The target is a bacterial addiction module toxin of the RelE/StbE family. Its site spans a strand and a helical surface, where hydrophobic side chains lie among many lysines and a few acidic residues.

Target sequence: MVHPPCIGYEIIFSDEAKKALKKLDDQIISKIFKKTKQLRSEQACALNIKKLKSKNNLYRLRVGDYRIIYSIEHAKVIIYIIDIGHRRDIYNKMDRRLKLMSL

Starting 66-residue minibinder: QAAKLTEDELIKNTIARYRAFQDYLEREEAARKAGKGKGKKAAAGALTEEERDRLYNLIFNFYLDQ

This is the structural model for those sequences.
């Protein structure tokens, strides 16, 4: 288990994540919403999650060909969805964003 | 109500609300831009960016709590 289930946490979408969702088909959005909801339950243990950066509590959730980048802000009891993208595009966007967030 | 909505029904409703809110934000933005050359805000009660974020996330978090 990469991190414990975030029971009772709110999920907050960044502007970039909102822009990405706007462009996706409803079928893909449905899968993303279902998987992000599971972050808040014991079902989180079945999710395909990779820890990106320990210092920032930064994680990547795989949903089919898509990747959801999020952070866990325990003090605020929120899961912050930073970006959503296709696997082909996400690493270029995230390389820039990860450098900025590290600062 | 005797039965809860199924997961599929919940998420279908959530996506519909999400799309409706996106449409509302686009209409509000268009109204603001249309009033741009004549003055300040086109409509009274325009949402702040923080209020838009709060309302947007309320739709999804309502789904989460079902």
């Amino acid at each position: 288990m990469v991190h414990p289930p975030c029971i009772g946490y709110e999920i907050i979408f960044s502007d970039e994540a909102k822009k990405a969702l706007k462009k996706l088909d409803d079928q893909i959005i449905s899968k993303i919403f279902k998987k992000t909801k599971q972050l808040r339950s014991e079902q989180a243990c079945a999710l395909n999650i990779k820890k990106l950066k320990s210092k920032n509590n930064l994680y990547r959730l795989r949903v089919g060909d898509y990747r959801i980048i999020y952070s866990i802000e325990h003090a605020k009891v929120i899961i912050y969805i930073i970006d959503i993208g296709h696997r082909r595009d996400i690493y270029n966007k995230m390389d820039r964003r990860l450098k900025l967030m590290s600062l | 109500q005797a039965a809860k909505l199924t997961e599929d029904e919940l998420i279908k409703n959530t996506i519909a609300r999400y799309r409706a809110f996106q449409d509302y934000l686009e209409r509000e933005e268009a109204a603001r831009k249309a009033g741009k050359g004549k003055g300040k805000k086109a409509a009274a009660g325009a949402l702040t960016e923080e209020e838009r974020d709060r309302l947007y996330n309320l739709i999804f978090n309502f789904y989460l709590d079902q």

The binder meets the site with two helices. All structures here are computed, and every effect on binding is a judgment from the predicted interface, not a measurement. Each variant is built on, and compared with, the incumbent, the best design so far. Changed residues are always the binder's.

With Glu7 changed to Lys, one would expect far weaker binding than from the starting design. Glu7, on the first helix, forms a salt bridge with target Lys37. The variant has no reliable pose, plausibly because attraction becomes repulsion. Glu7 stays.

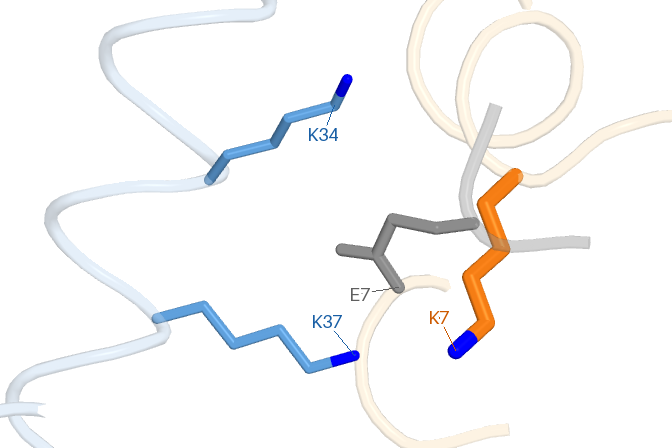
Glu7 to Lys near target Lys34 and Lys37, with the old side chain gray, the new one orange and target residues blue. The close-ups each come from a single predicted structure, whose polar contacts are dashed; the discussion ignores those that don't recur across predictions.

According to the prediction, Ile11 to Val binds better than the incumbent. The shorter side chain keeps its contacts with target Ser30 and Lys34 and adds Phe33, perhaps by letting the first helix settle closer. Although binder Asn57 loses a hydrogen bond to the target backbone, this variant becomes the incumbent.

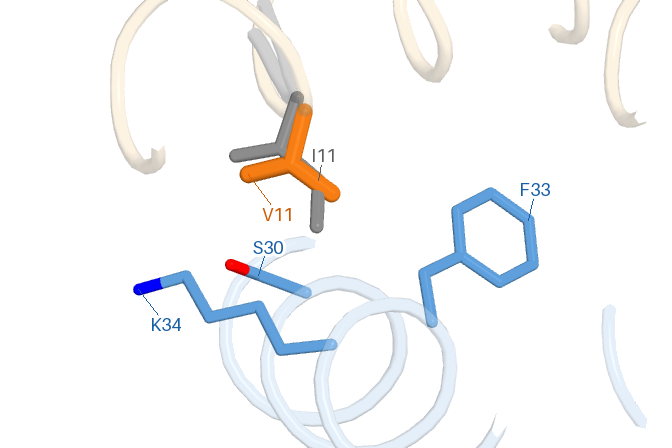
Ile11 to Val beside target Ser30, Phe33 and Lys34.

Predicted binding is roughly preserved under Arg19 to His. Arginine, on the first helix, hydrogen-bonds to the backbone of target Lys22 and Leu24 and forms a salt bridge with Asp26. Histidine gives these up but rests against Asp26 and hydrogen-bonds to it, which may compensate. Arg19 stays.

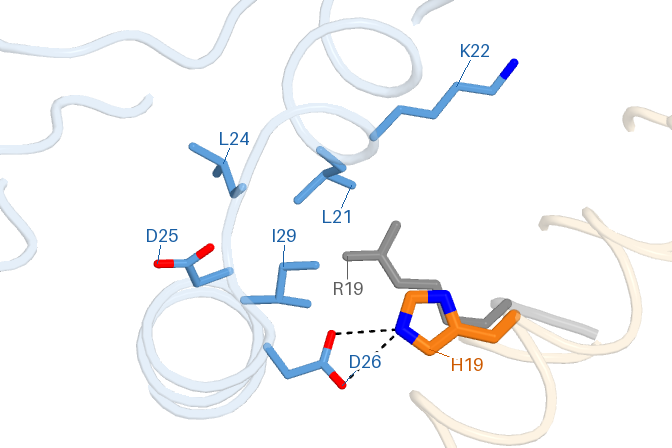
Arg19 to His near target Lys22, Leu24 and Asp26.

Combining Val11 to Ile, Phe60 to Tyr and Leu64 to Gln should weaken binding greatly, and no dependable pose emerges. On the second helix, Phe60 lies against target Ile11, Phe13 and Phe33, and Leu64 against Ile11, Lys37 and Arg40. Polar groups may suit this greasy patch poorly, but no single change can be blamed, and none is kept.

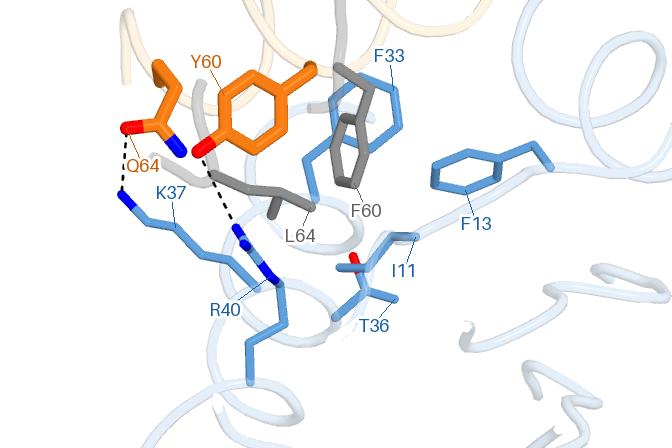
Phe60 to Tyr and Leu64 to Gln among target Ile11, Phe13, Phe33, Lys37 and Arg40.

The prediction has Glu49 to Lys binding better than the incumbent. Glu49, on the second helix, sits close to the like charge of target Asp15. Lysine forms a salt bridge there instead, which likely explains the gain. Lys49 is carried forward.

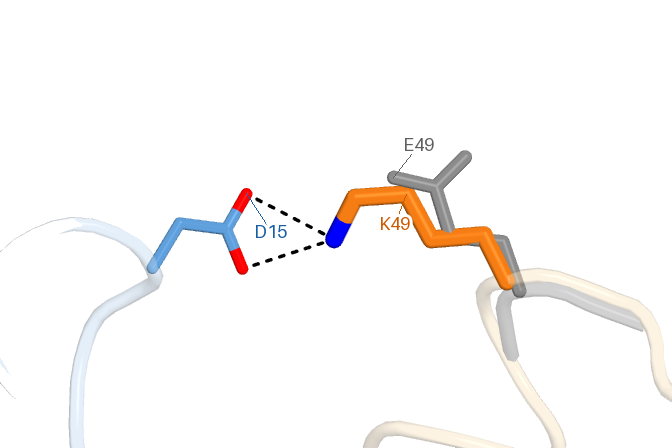
Glu49 to Lys opposite target Asp15.

Modelled binding is severely impaired by Arg19 to Gln, which leaves no trustworthy pose. Neutral glutamine cannot reproduce the salt bridge to target Asp26. Yet histidine manages without it, so charge alone does not explain the loss, and shape may also matter. Arg19 remains.

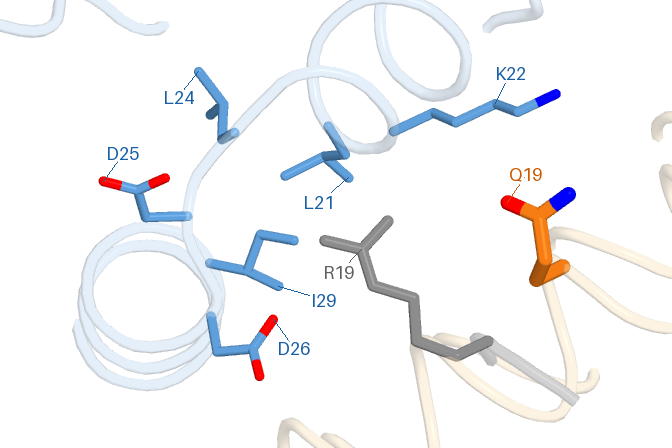
Arg19 to Gln near target Lys22, Leu24 and Asp26.

One would expect Leu64 to Val to bind about as tightly as the incumbent. Valine still touches target Lys37 and Arg40 but loses Ile11 and the backbone hydrogen bond to Arg40. New contacts from binder Tyr18 to the target Lys22 backbone, and from binder Phe60 to target Thr36, may offset this. Leu64 stays.

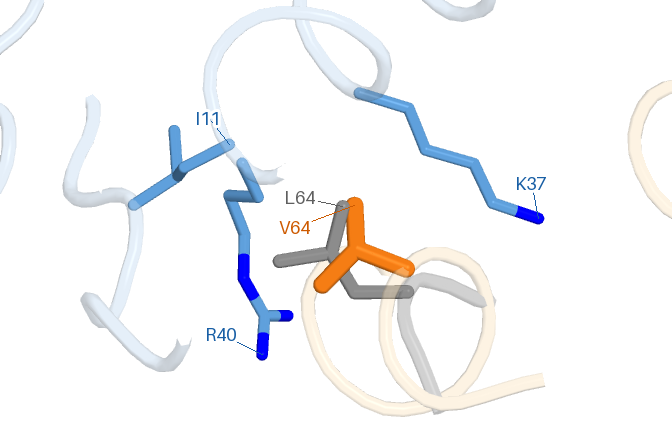
Leu64 to Val beside target Ile11, Lys37 and Arg40.

Phe60 to Leu is predicted to bind worse. Leucine retains target Phe13 and Phe33 but no longer reaches target Ile11, suggesting that the broad aromatic ring covers this hydrophobic patch better. Phe60 is retained.

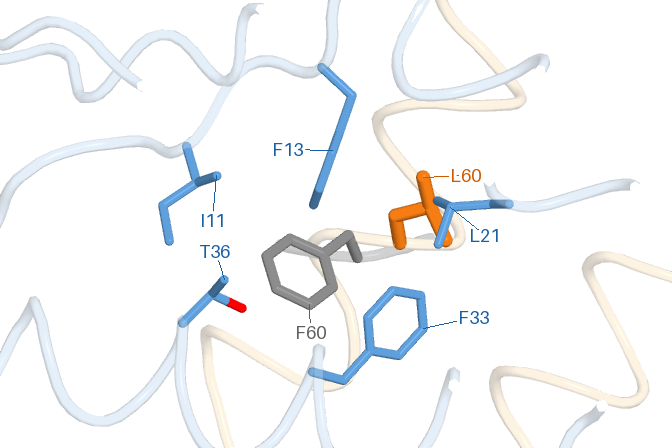
Phe60 to Leu among target Ile11, Phe13 and Phe33.

Computed binding is impaired under Asp65 to Tyr. At the end of the second helix, a salt bridge with target Arg40 gives way to simple packing against it, apparently a poor trade. The incumbent is unchanged.

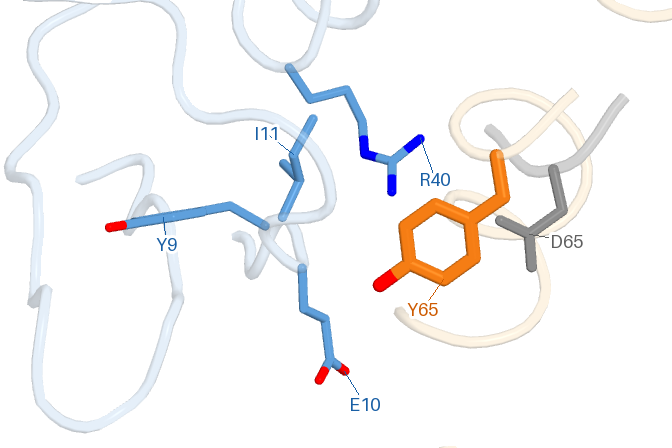
Asp65 to Tyr beside target Arg40.

With Tyr56 changed to Phe, binding is expected to tighten. In the incumbent, this second-helix tyrosine lies only against target Lys18, whereas phenylalanine also reaches Phe13 and Leu21. Without its hydroxyl, the ring probably fits those nonpolar neighbors better. Some contacts shift elsewhere, including a lost salt bridge from binder Glu26 to target Lys22. This variant becomes the incumbent.

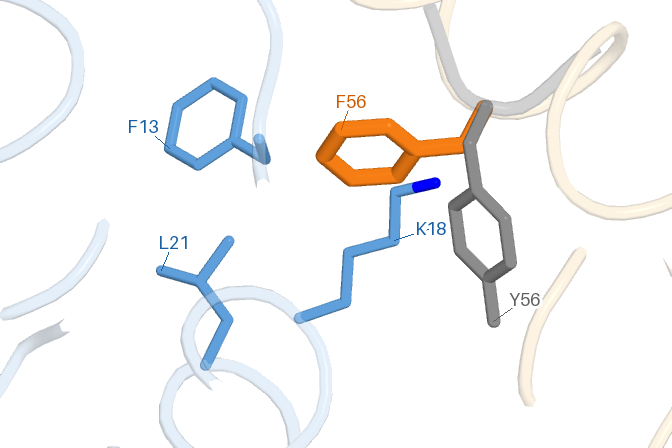
Tyr56 to Phe among target Phe13, Lys18 and Leu21.

According to the prediction, Phe56 to Val binds worse. Valine keeps only target Lys18, losing Phe13 and Leu21. Being nonpolar seems insufficient here without the reach of a ring. Phe56 stays.

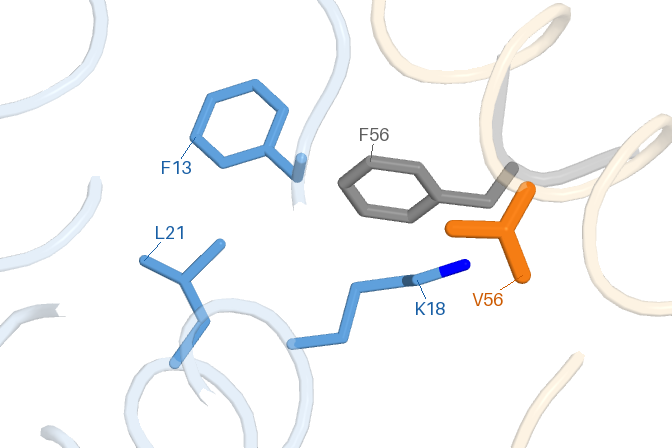
Phe56 to Val among target Phe13, Lys18 and Leu21.

Predicted binding is impaired by Leu25 to Ala. Neither side chain makes a lasting target contact from this first-helix position, so the contacts do not explain the loss. Leucine may support the binder's own fold, and it is kept.

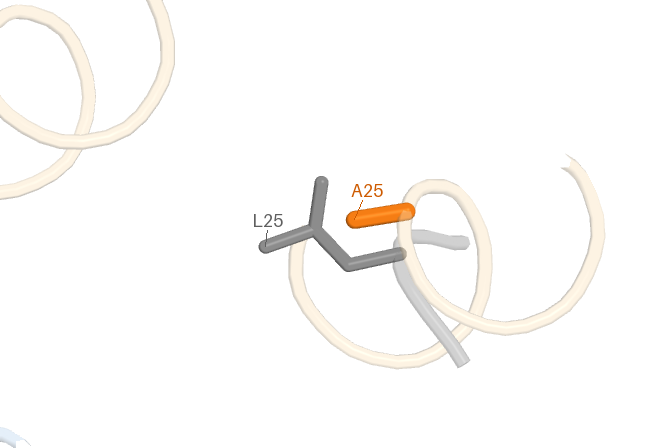
Leu25 to Ala, with no target residue close enough to draw.

One would expect Val11 to Ile, Leu25 to Tyr and Lys49 to Glu together to bind far more weakly, and the pose becomes unreliable. The variant undoes two earlier gains, including the salt bridge to target Asp15, and adds bulk at a position without steady target contact. Their shares cannot be separated, and none is kept.

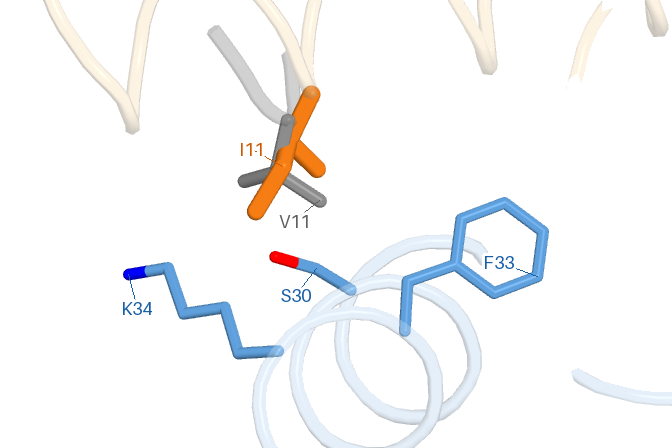
Val11 to Ile, one of this variant's changes, beside target Ser30, Phe33 and Lys34.

Val11 to Tyr is predicted to bind far worse. Tyrosine touches target Phe33 and Lys34 but loses Ser30. Nearby, binder Glu7 switches its salt bridge from target Lys37 to Lys34, and binder Asp8 loses its own to Lys34. The ring seems too large, consistent with valine outperforming isoleucine. Val11 stays.

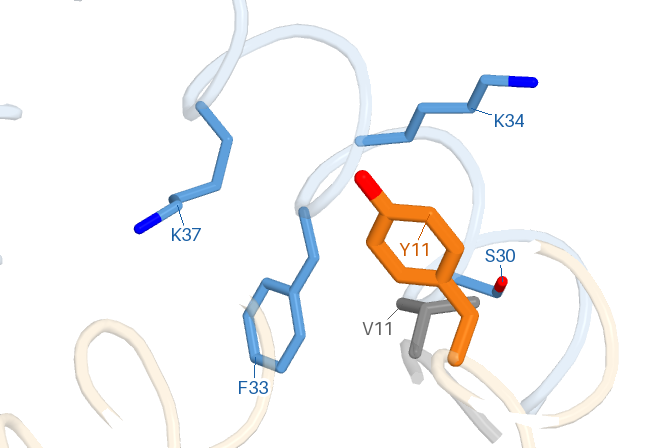
Val11 to Tyr near target Ser30, Phe33, Lys34 and Lys37.

Modelled binding is impaired under Tyr63 to Asp. Tyrosine, on the second helix, lies against target Phe33 and Lys37, with a backbone hydrogen bond to Lys37. Aspartate replaces these with a salt bridge to Lys37, while binder Glu7 loses its bridge to that lysine. The new charge pair apparently cannot repay these losses, and Tyr63 remains.

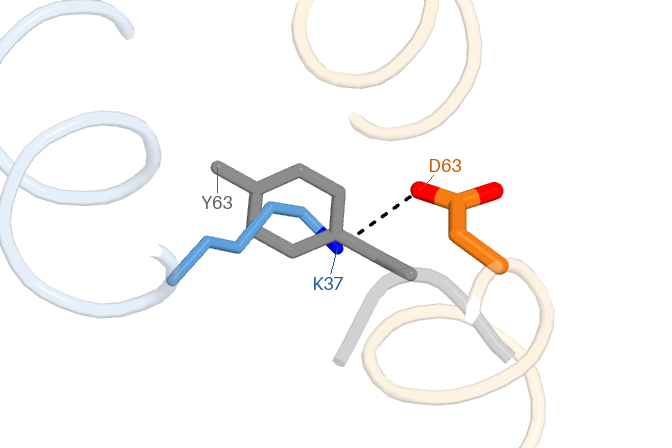
Tyr63 to Asp beside target Lys37, with the old binder laid onto the new pose.

Ala2 to Pro, Tyr18 to Ile and Asn61 to Thr together should bind more tightly than the incumbent. On the first helix, Ile18 trades a hydrogen bond to the target Lys22 backbone for packing on Phe33. Position 2, in a loop, stays free of steady target contact, and position 61 only grazes target Glu10 before and after. Binder Glu26 regains its salt bridge to target Lys22, while binder Phe56 loses target Leu21. The credit belongs to the set, and all three changes are kept.

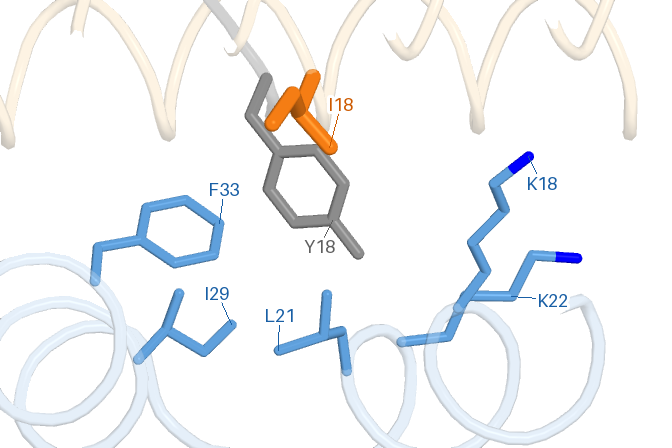
Tyr18 to Ile near target Leu21, Lys22 and Phe33.

That variant is the best overall, with a confidently modelled interface and far better predicted binding than the start. It carries Pro2, Val11, Ile18, Lys49, Phe56 and Thr61.

Final sequence: QPAKLTEDELVKNTIARIRAFQDYLEREEAARKAGKGKGKKAAAGALTKEERDRLFNLIFTFYLDQ

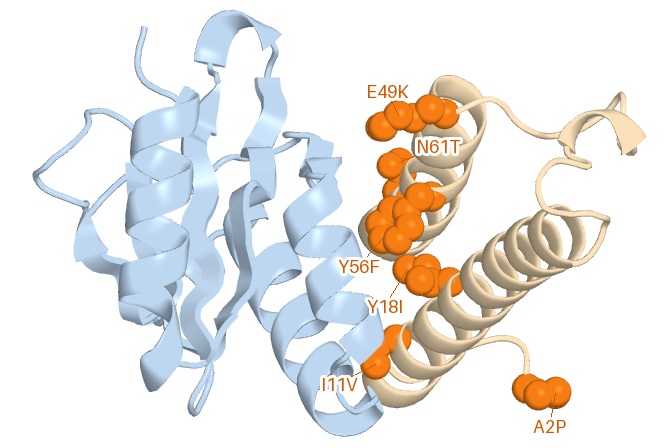
The final complex, with the target pale blue, the binder pale orange and side chains that differ from the start as orange spheres.

The predictions favor a well-fitted hydrophobic center over target Ile11, Phe13 and Phe33. On the binder, that means phenylalanine at 56 and 60, tyrosine at 63, small valine at 11, and leucine or valine at 64. Ile15, never varied, and Ile18, never tested alone, also cover target Phe33.

Around this center, the predictions favor complementary charges: binder Glu7 for target Lys37, Lys49 for Asp15, Asp65 for Arg40, and Arg19 for Asp26, where histidine also serves. Binder Asp8, Glu26 and Asp53 pair with target lysines but are untested. They disfavor like charges facing each other at binder positions 7 and 49, bulk at 11, glutamine at 19, smaller aliphatic side chains at 56 or 60, aspartate at 63, tyrosine at 65, and trimming Leu25 to alanine.